# Fitting a helical minibinder to a DUF2958 domain-containing protein

The site on this DUF2958 domain-containing protein mixes aromatic rings with acidic side chains. A binder has to cover the rings, which favor nonpolar company, while leaving the nearby carboxylates either in water or paired with polar partners.

Target sequence: MTLFFEDEYDQLLENGRNFNEASDDKPVVKLFMTNTNCCWLISEINPEYPEIAFGLCDLGMGFPELGFVDLNELRQARGFFRVLCRDENFEGAYPISVYAEAARNAQRIVTDEASLKEAAIKLKIS

Starting minibinder, 93 residues: SPIEDDYLARLVAAFFREKRAQLAEIRAEAGTDDPAERQRLREQLNAIKLAVLEARKFVLKAFPDPDNEIRQILMPQFEEILRTIDELLAQLS

Backbone model:
Amino acid sequence: MTLFFEDEYDQLLENGRNFNEASDDKPVVKLFMTNTNCCWLISEINPEYPEIAFGLCDLGMGFPELGFVDLNELRQARGFFRVLCRDENFEGAYPISVYAEAARNAQRIVTDEASLKEAAIKLKIS
Amino acid sequence: SPIEDDYLARLVAAFFREKRAQLAEIRAEAGTDDPAERQRLREQLNAIKLAVLEARKFVLKAFPDPDNEIRQILMPQFEEILRTIDELLAQLS
Repeated sequence: MTLFFEDEYDQLLENGRNFNEASDDKPVVKLFMTNTNCCWLISEINPEYPEIAFGLCDLGMGFPELGFVDLNELRQARGFFRVLCRDENFEGAYPISVYAEAARNAQRIVTDEASLKEAAIKLKIS
Repeated sequence: SPIEDDYLARLVAAFFREKRAQLAEIRAEAGTDDPAERQRLREQLNAIKLAVLEARKFVLKAFPDPDNEIRQILMPQFEEILRTIDELLAQLS
């Protein structure tokens, strides 16, 4: 089962081909694990390392973190009722750094406009 | 540079920048006497440490040759960040 629609995967690869170190891509896909509080916002996949993505990782422990994601491990469901799914209602509206700041403030990944706008204002000081 | 020409290495460099920024923020707060604040900072440091150790594991898998130039550049930075985390945890103990 694919975790990404073709256009989503193409965007992840396009972000992964971007050599601009200052780039701050919008997340493309939100993944979650059923019957858990685990979810991920995925922003890029390196074409030379297609099993590795980069994103914001929330393992349900109150400390969401930016990091690398092993897509093969994600595709292998953990436990009997834990299935990896994509959130079809997610649309990235801000750079992933804004999502990371909002998540630190909320101690979980959040996607509501109020939280993201507040985080964007805090980061704009930069 | 070898780092700029390897996309995974650039992702790791961005990860280092984020972790260093997080640690600098924690360091600025680490002088607090508030027990609840100290516990919050320890929890943050432990989560950061886990993320760094997992990232280090991914890098070792991506560059399995210990003589690989990119691995030689990245691994000391992982160790320096881990050392900073342990120093802050000791300060907050």

All structures and binding effects described here are computed, and however plausible they seem, none has been measured. Each mutant is made from the best design so far, called the baseline, and is compared with it. Mutations are carried forward only when that mutant becomes the baseline.

## The binder's first two helices

V12Y, in helix 1, reduces predicted binding. A small branched side chain becomes a large phenol, but neither design has a reliably placed complex, so contacts cannot explain the loss.

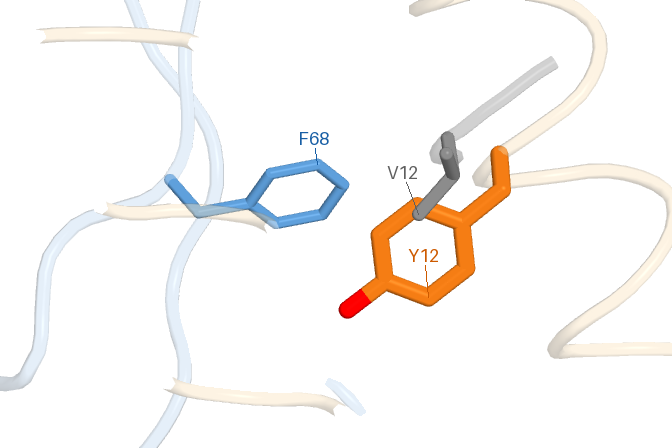
Binder mutation V12Y near target F68, with the old side chain gray, the new one orange and the target blue. Only one of the repeated predictions is pictured each time, with dashes for its possible hydrogen bonds; the discussion ignores those that don't recur across predictions.

A13M in helix 1 and E43Q in helix 2 together leave predicted binding essentially unchanged. One adds nonpolar bulk and the other removes a negative charge, yet the binder's position remains uncertain.

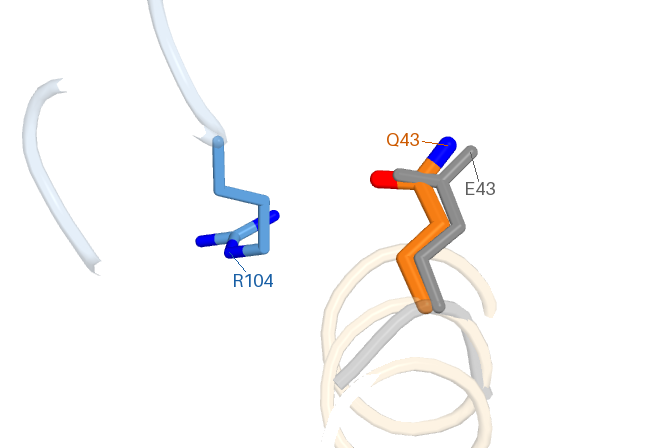
E43Q with target R104, showing the old binder laid onto the new pose.

With Y7N and R10D in helix 1, predicted affinity stays about level. The binder loses a ring and reverses a charge, still without settling into a definite binding mode.

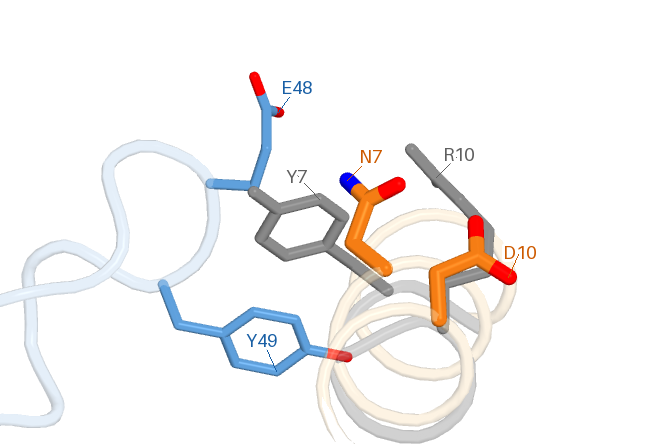
Y7N and R10D with target E48 and Y49, showing the old binder superimposed on the new pose.

A62V, in helix 2, makes the modelled interaction much stronger. The complex is now well defined, with binder V62 resting against target Y49. Valine's extra methyl groups plausibly reach a ring that alanine cannot. This mutant becomes the baseline.

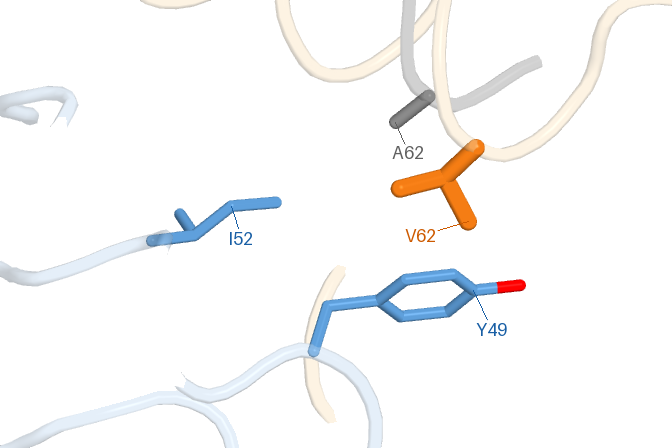
A62V beside target Y49 and I52.

## Around target F68 and E44

A55F, in helix 2, is predicted to impair binding severely. Binder A55 lies against F68 on a target strand, and with phenylalanine in its place the binder no longer docks convincingly. There is probably too little room for another ring.

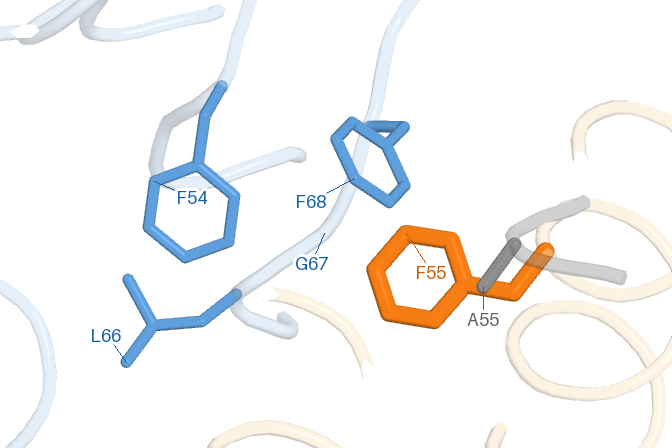
A55F with target F54, L66, G67 and F68.

Combining L11R in helix 1 with F58Y in helix 2 improves predicted binding. Binder L11 touches target F19, E44, F54 and F68. Arginine keeps the aromatic contacts and forms a salt bridge with E44, a sensible match for its hydrocarbon stem and charged tip.

Binder Y58, like phenylalanine before it, covers target I52, F68, V69 and D70, and it adds a hydrogen bond to the D70 backbone. Elsewhere, binder K61 gains a salt bridge with target E73, binder E18 no longer sits close to the like charge of target E65, and binder E54 leaves target F68. This mutant alone cannot divide the credit, and both mutations join A62V in the baseline.

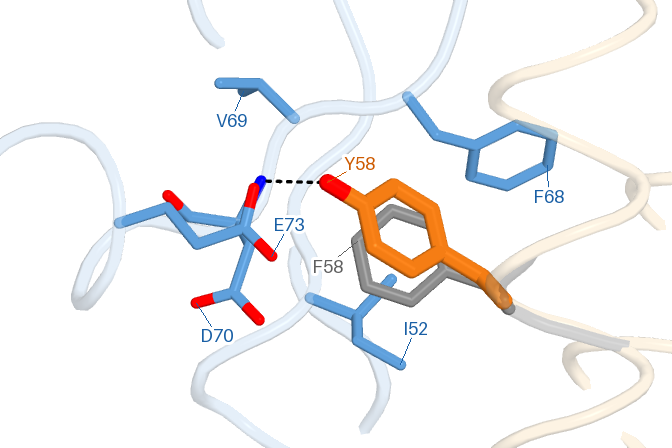
F58Y among target I52, F68, V69, D70 and E73.

Predicted affinity falls with R11H. Histidine still meets target F19, F54 and F68, but the salt bridge to E44 becomes a hydrogen bond, and binder F15 loses contact with target G67. A shorter, mostly neutral side chain seems a poorer partner for this acid.

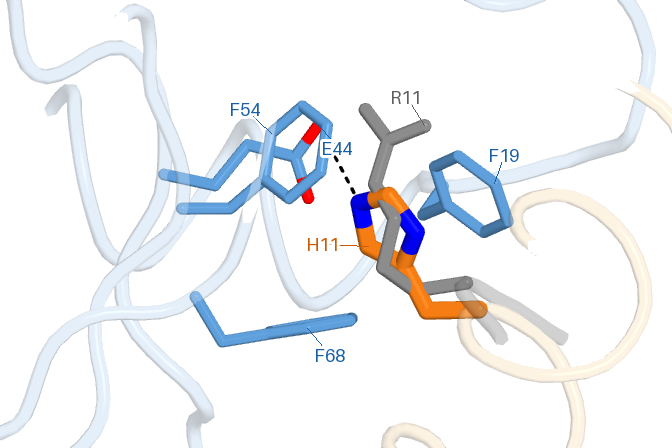
R11H with target F19, E44, F54 and F68.

## Along the face of helix 2

Q44E and V62A, both in helix 2, leave the modelled interaction about as strong as before. Glutamate touches target F63 just as glutamine does, while alanine gives up the contact with target Y49. Binder K19 gains packing against target E65, and binder F15 parts from target G67. Given its large earlier effect, valine may matter less once R11 and Y58 are present, although Q44E could be masking a loss.

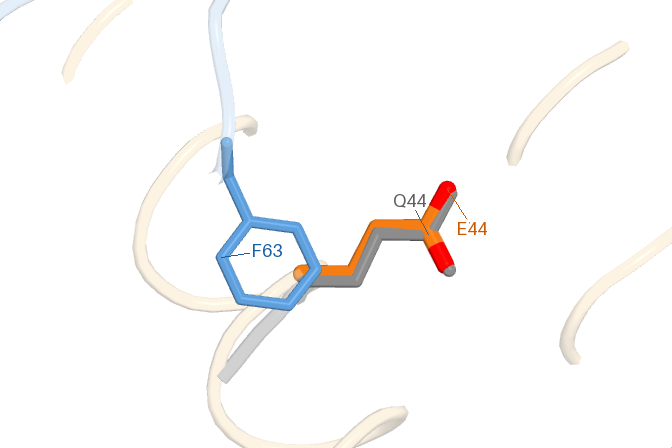
Q44E beside target F63.

The helix 2 pair A47S and A51D reduces predicted binding. Serine preserves alanine's contact with target F63. Binder A51 only grazes target E65 and L66, whereas aspartate puts a negative charge next to E65. The binder also loses the links from F15 to target G67, K19 to target L66 and K61 to target E73. Charge repulsion is a likely cause, though serine may contribute.

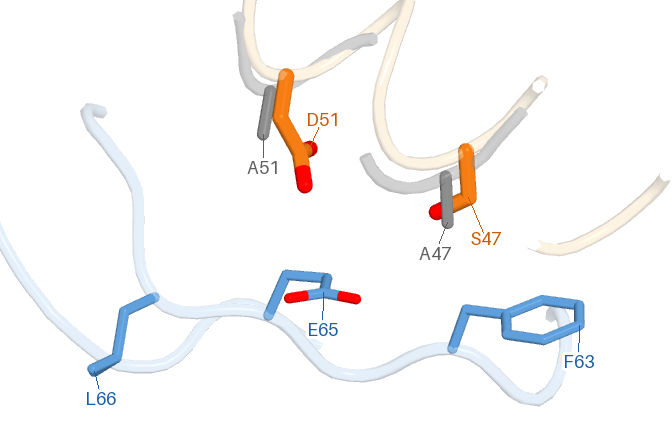
A47S and A51D with target F63, E65 and L66.

With E54Y and A55I, predicted affinity falls sharply. Tyrosine removes a negative charge near target E73 and only brushes target F68. Isoleucine still contacts F68, but binder F15 loses target G67 and F68, and binder K19 loses its hydrogen bond to the target L66 backbone. Bulk at position 55 may be levering helix 1 away, although the two mutations are not separated here.

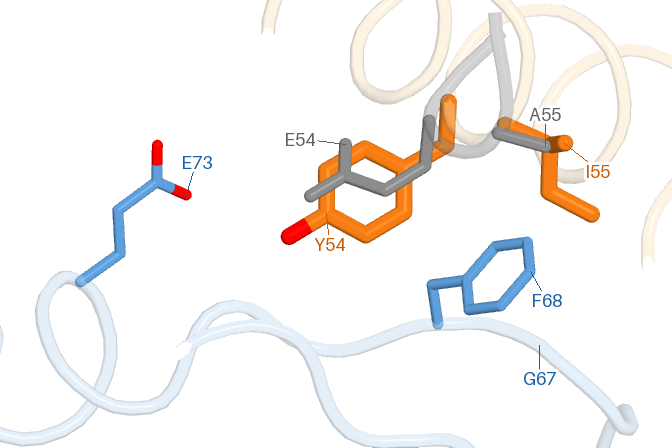
E54Y and A55I with target G67, F68 and E73.

## Target F19 and the strand from E65 to D70

A14G, in helix 1, makes little difference to predicted binding. Alanine's methyl group touches target F19, while glycine makes no lasting contact, so this small patch appears dispensable.

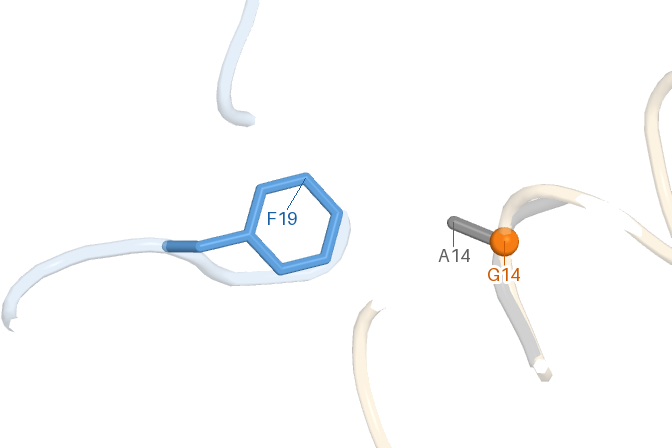
A14G near target F19.

The modelled interaction gets weaker with K19R in helix 1 and E43F in helix 2. Binder K19 forms a salt bridge with target E65 and a hydrogen bond to the L66 backbone. Arginine has the same charge but only skims those residues. Position 43 stays against target F63, and binder F15 loses target G67. The broad guanidinium group may fit poorly where lysine's compact tip sits, though E43F could share the blame.

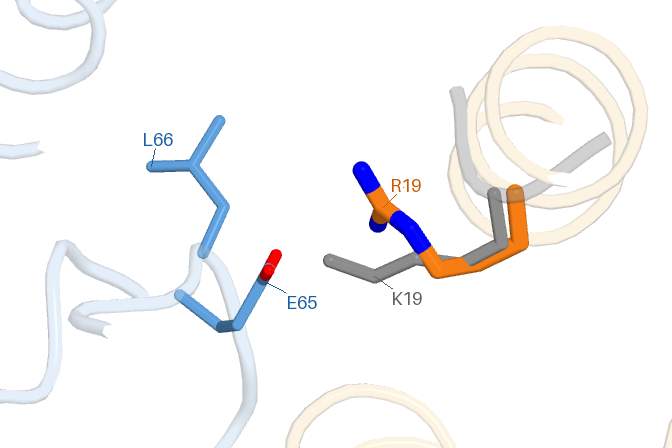
K19R with target E65 and L66.

A55E greatly reduces predicted binding. Glutamate remains against target F68, but binder F15 again separates from target G67 and F68, and binder K19 from the target L66 backbone. Crowding would fit all the replacements seen at this position, and burying a carboxylate may add to the cost.

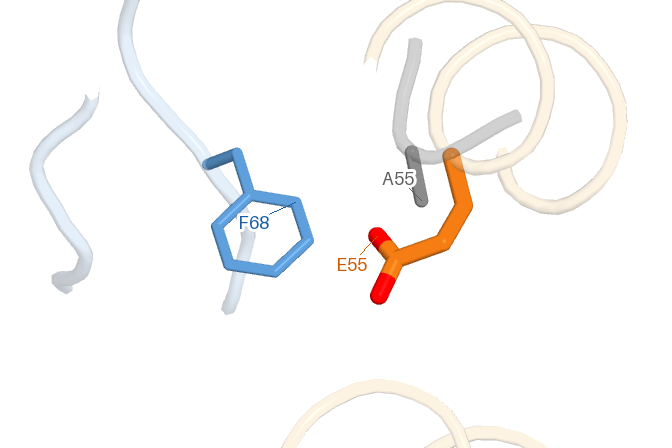
A55E against target F68.

Together, F15I and K19H in helix 1 are predicted to impair binding. Phenylalanine lies over target G67 and F68, whereas isoleucine contacts F54 and F68. Histidine loses lysine's polar bonds to target E65 and L66, and the bridge from binder K61 to target E73 also disappears. Either mutation could be responsible, but the result agrees with a preference for lysine at position 19.

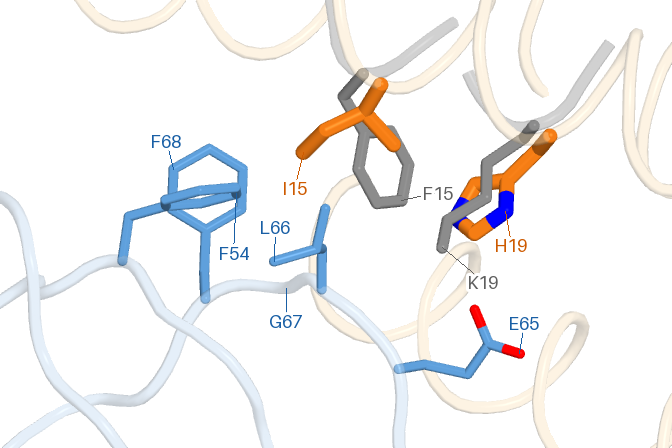
F15I and K19H with target F54, E65, L66, G67 and F68.

The reversion Y58F leaves predicted affinity about the same. The ring keeps its contacts with target I52, F68, V69 and D70 but loses the backbone hydrogen bond. Binder K19 gains packing on target E65, while binder F15 loses target G67. The hydroxyl thus seems to add little, which points to L11R as the main source of the earlier joint gain.

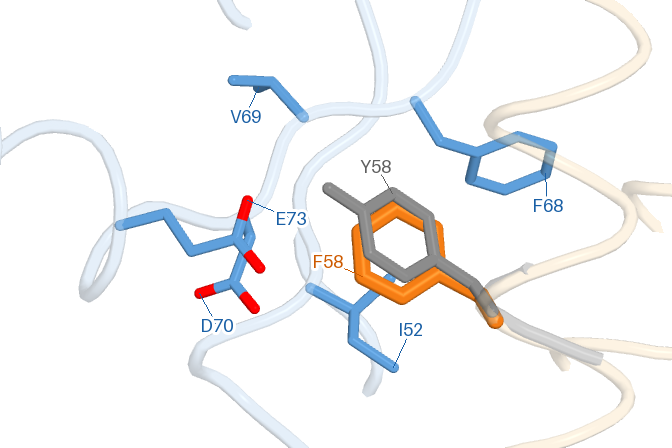
Y58F among target I52, F68, V69, D70 and E73.

A55L makes the modelled interaction far weaker. Leucine touches target F68 as alanine does, but binder V12 loses that ring and binder F15 loses target G67. Since aromatic, acidic and aliphatic replacements all fare badly, size is the likeliest common cause.

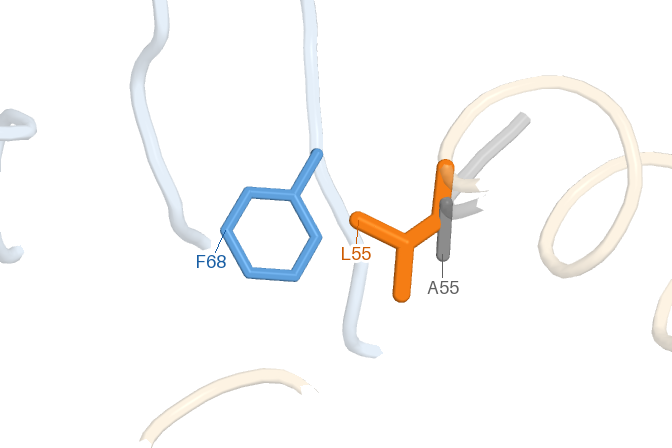
A55L against target F68.

## The target loops around P47 and F63

With Y7M in helix 1 and E43K in helix 2, predicted binding is roughly unchanged. Binder Y7 contacts target G16, F19, E44, N46 and P47 and hydrogen-bonds to E44, while methionine lies against target R17, P47 and E48. Lysine at position 43 keeps the contact with target F63. Binder R10 loses its packing on target F19, and binder K61 its bridge to target E73. The contacts do not explain why these losses cost so little.

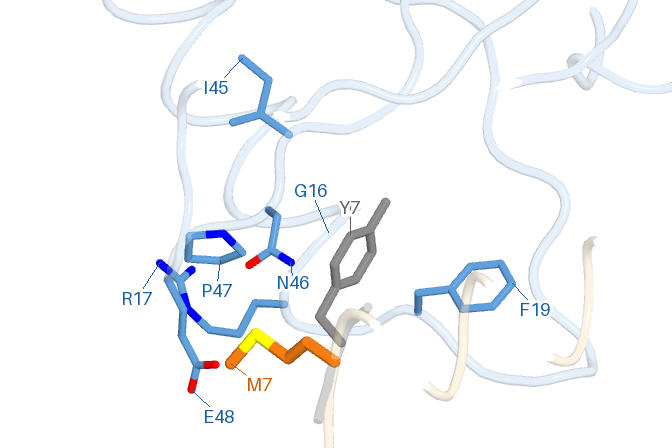
Y7M with target G16, R17, F19, I45, N46, P47 and E48.

## The whole interface

The best design overall carries L11R, F58Y and A62V. Its interface is modelled with confidence, and its predicted binding is greatly improved over the start.

Final sequence: SPIEDDYLARRVAAFFREKRAQLAEIRAEAGTDDPAERQRLREQLNAIKLAVLEARKYVLKVFPDPDNEIRQILMPQFEEILRTIDELLAQLS

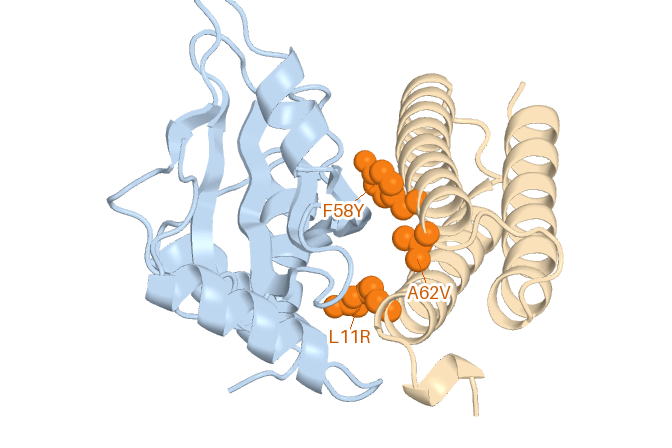
The final complex, with the target pale blue, the binder pale orange and the side chains that differ from the start as orange spheres.

The predictions favor a binder that surrounds target F68 closely, here with L8, R11, V12, F15, A55 and Y58. The clearest preferences are a small alanine at binder position 55 and an arginine at 11, which can lie along the target's rings while pairing with its E44. Either phenylalanine or tyrosine serves at 58. Valine at 62, against target Y49, greatly helps the starting design but may be less necessary afterward.

Around this core, the modelled binder meets acids with positive charges: its R17 pairs with target E21, K19 with target E65, K57 with target E73, and K61 with target D70 and E73. The predictions favor keeping binder F15 and K19, although that evidence comes from double mutants. Binder positions 7, 14, 43 and 44 appear more tolerant. The changes to avoid are histidine at 11, probably an acid at 51 beside target E65, and above all extra bulk at 55.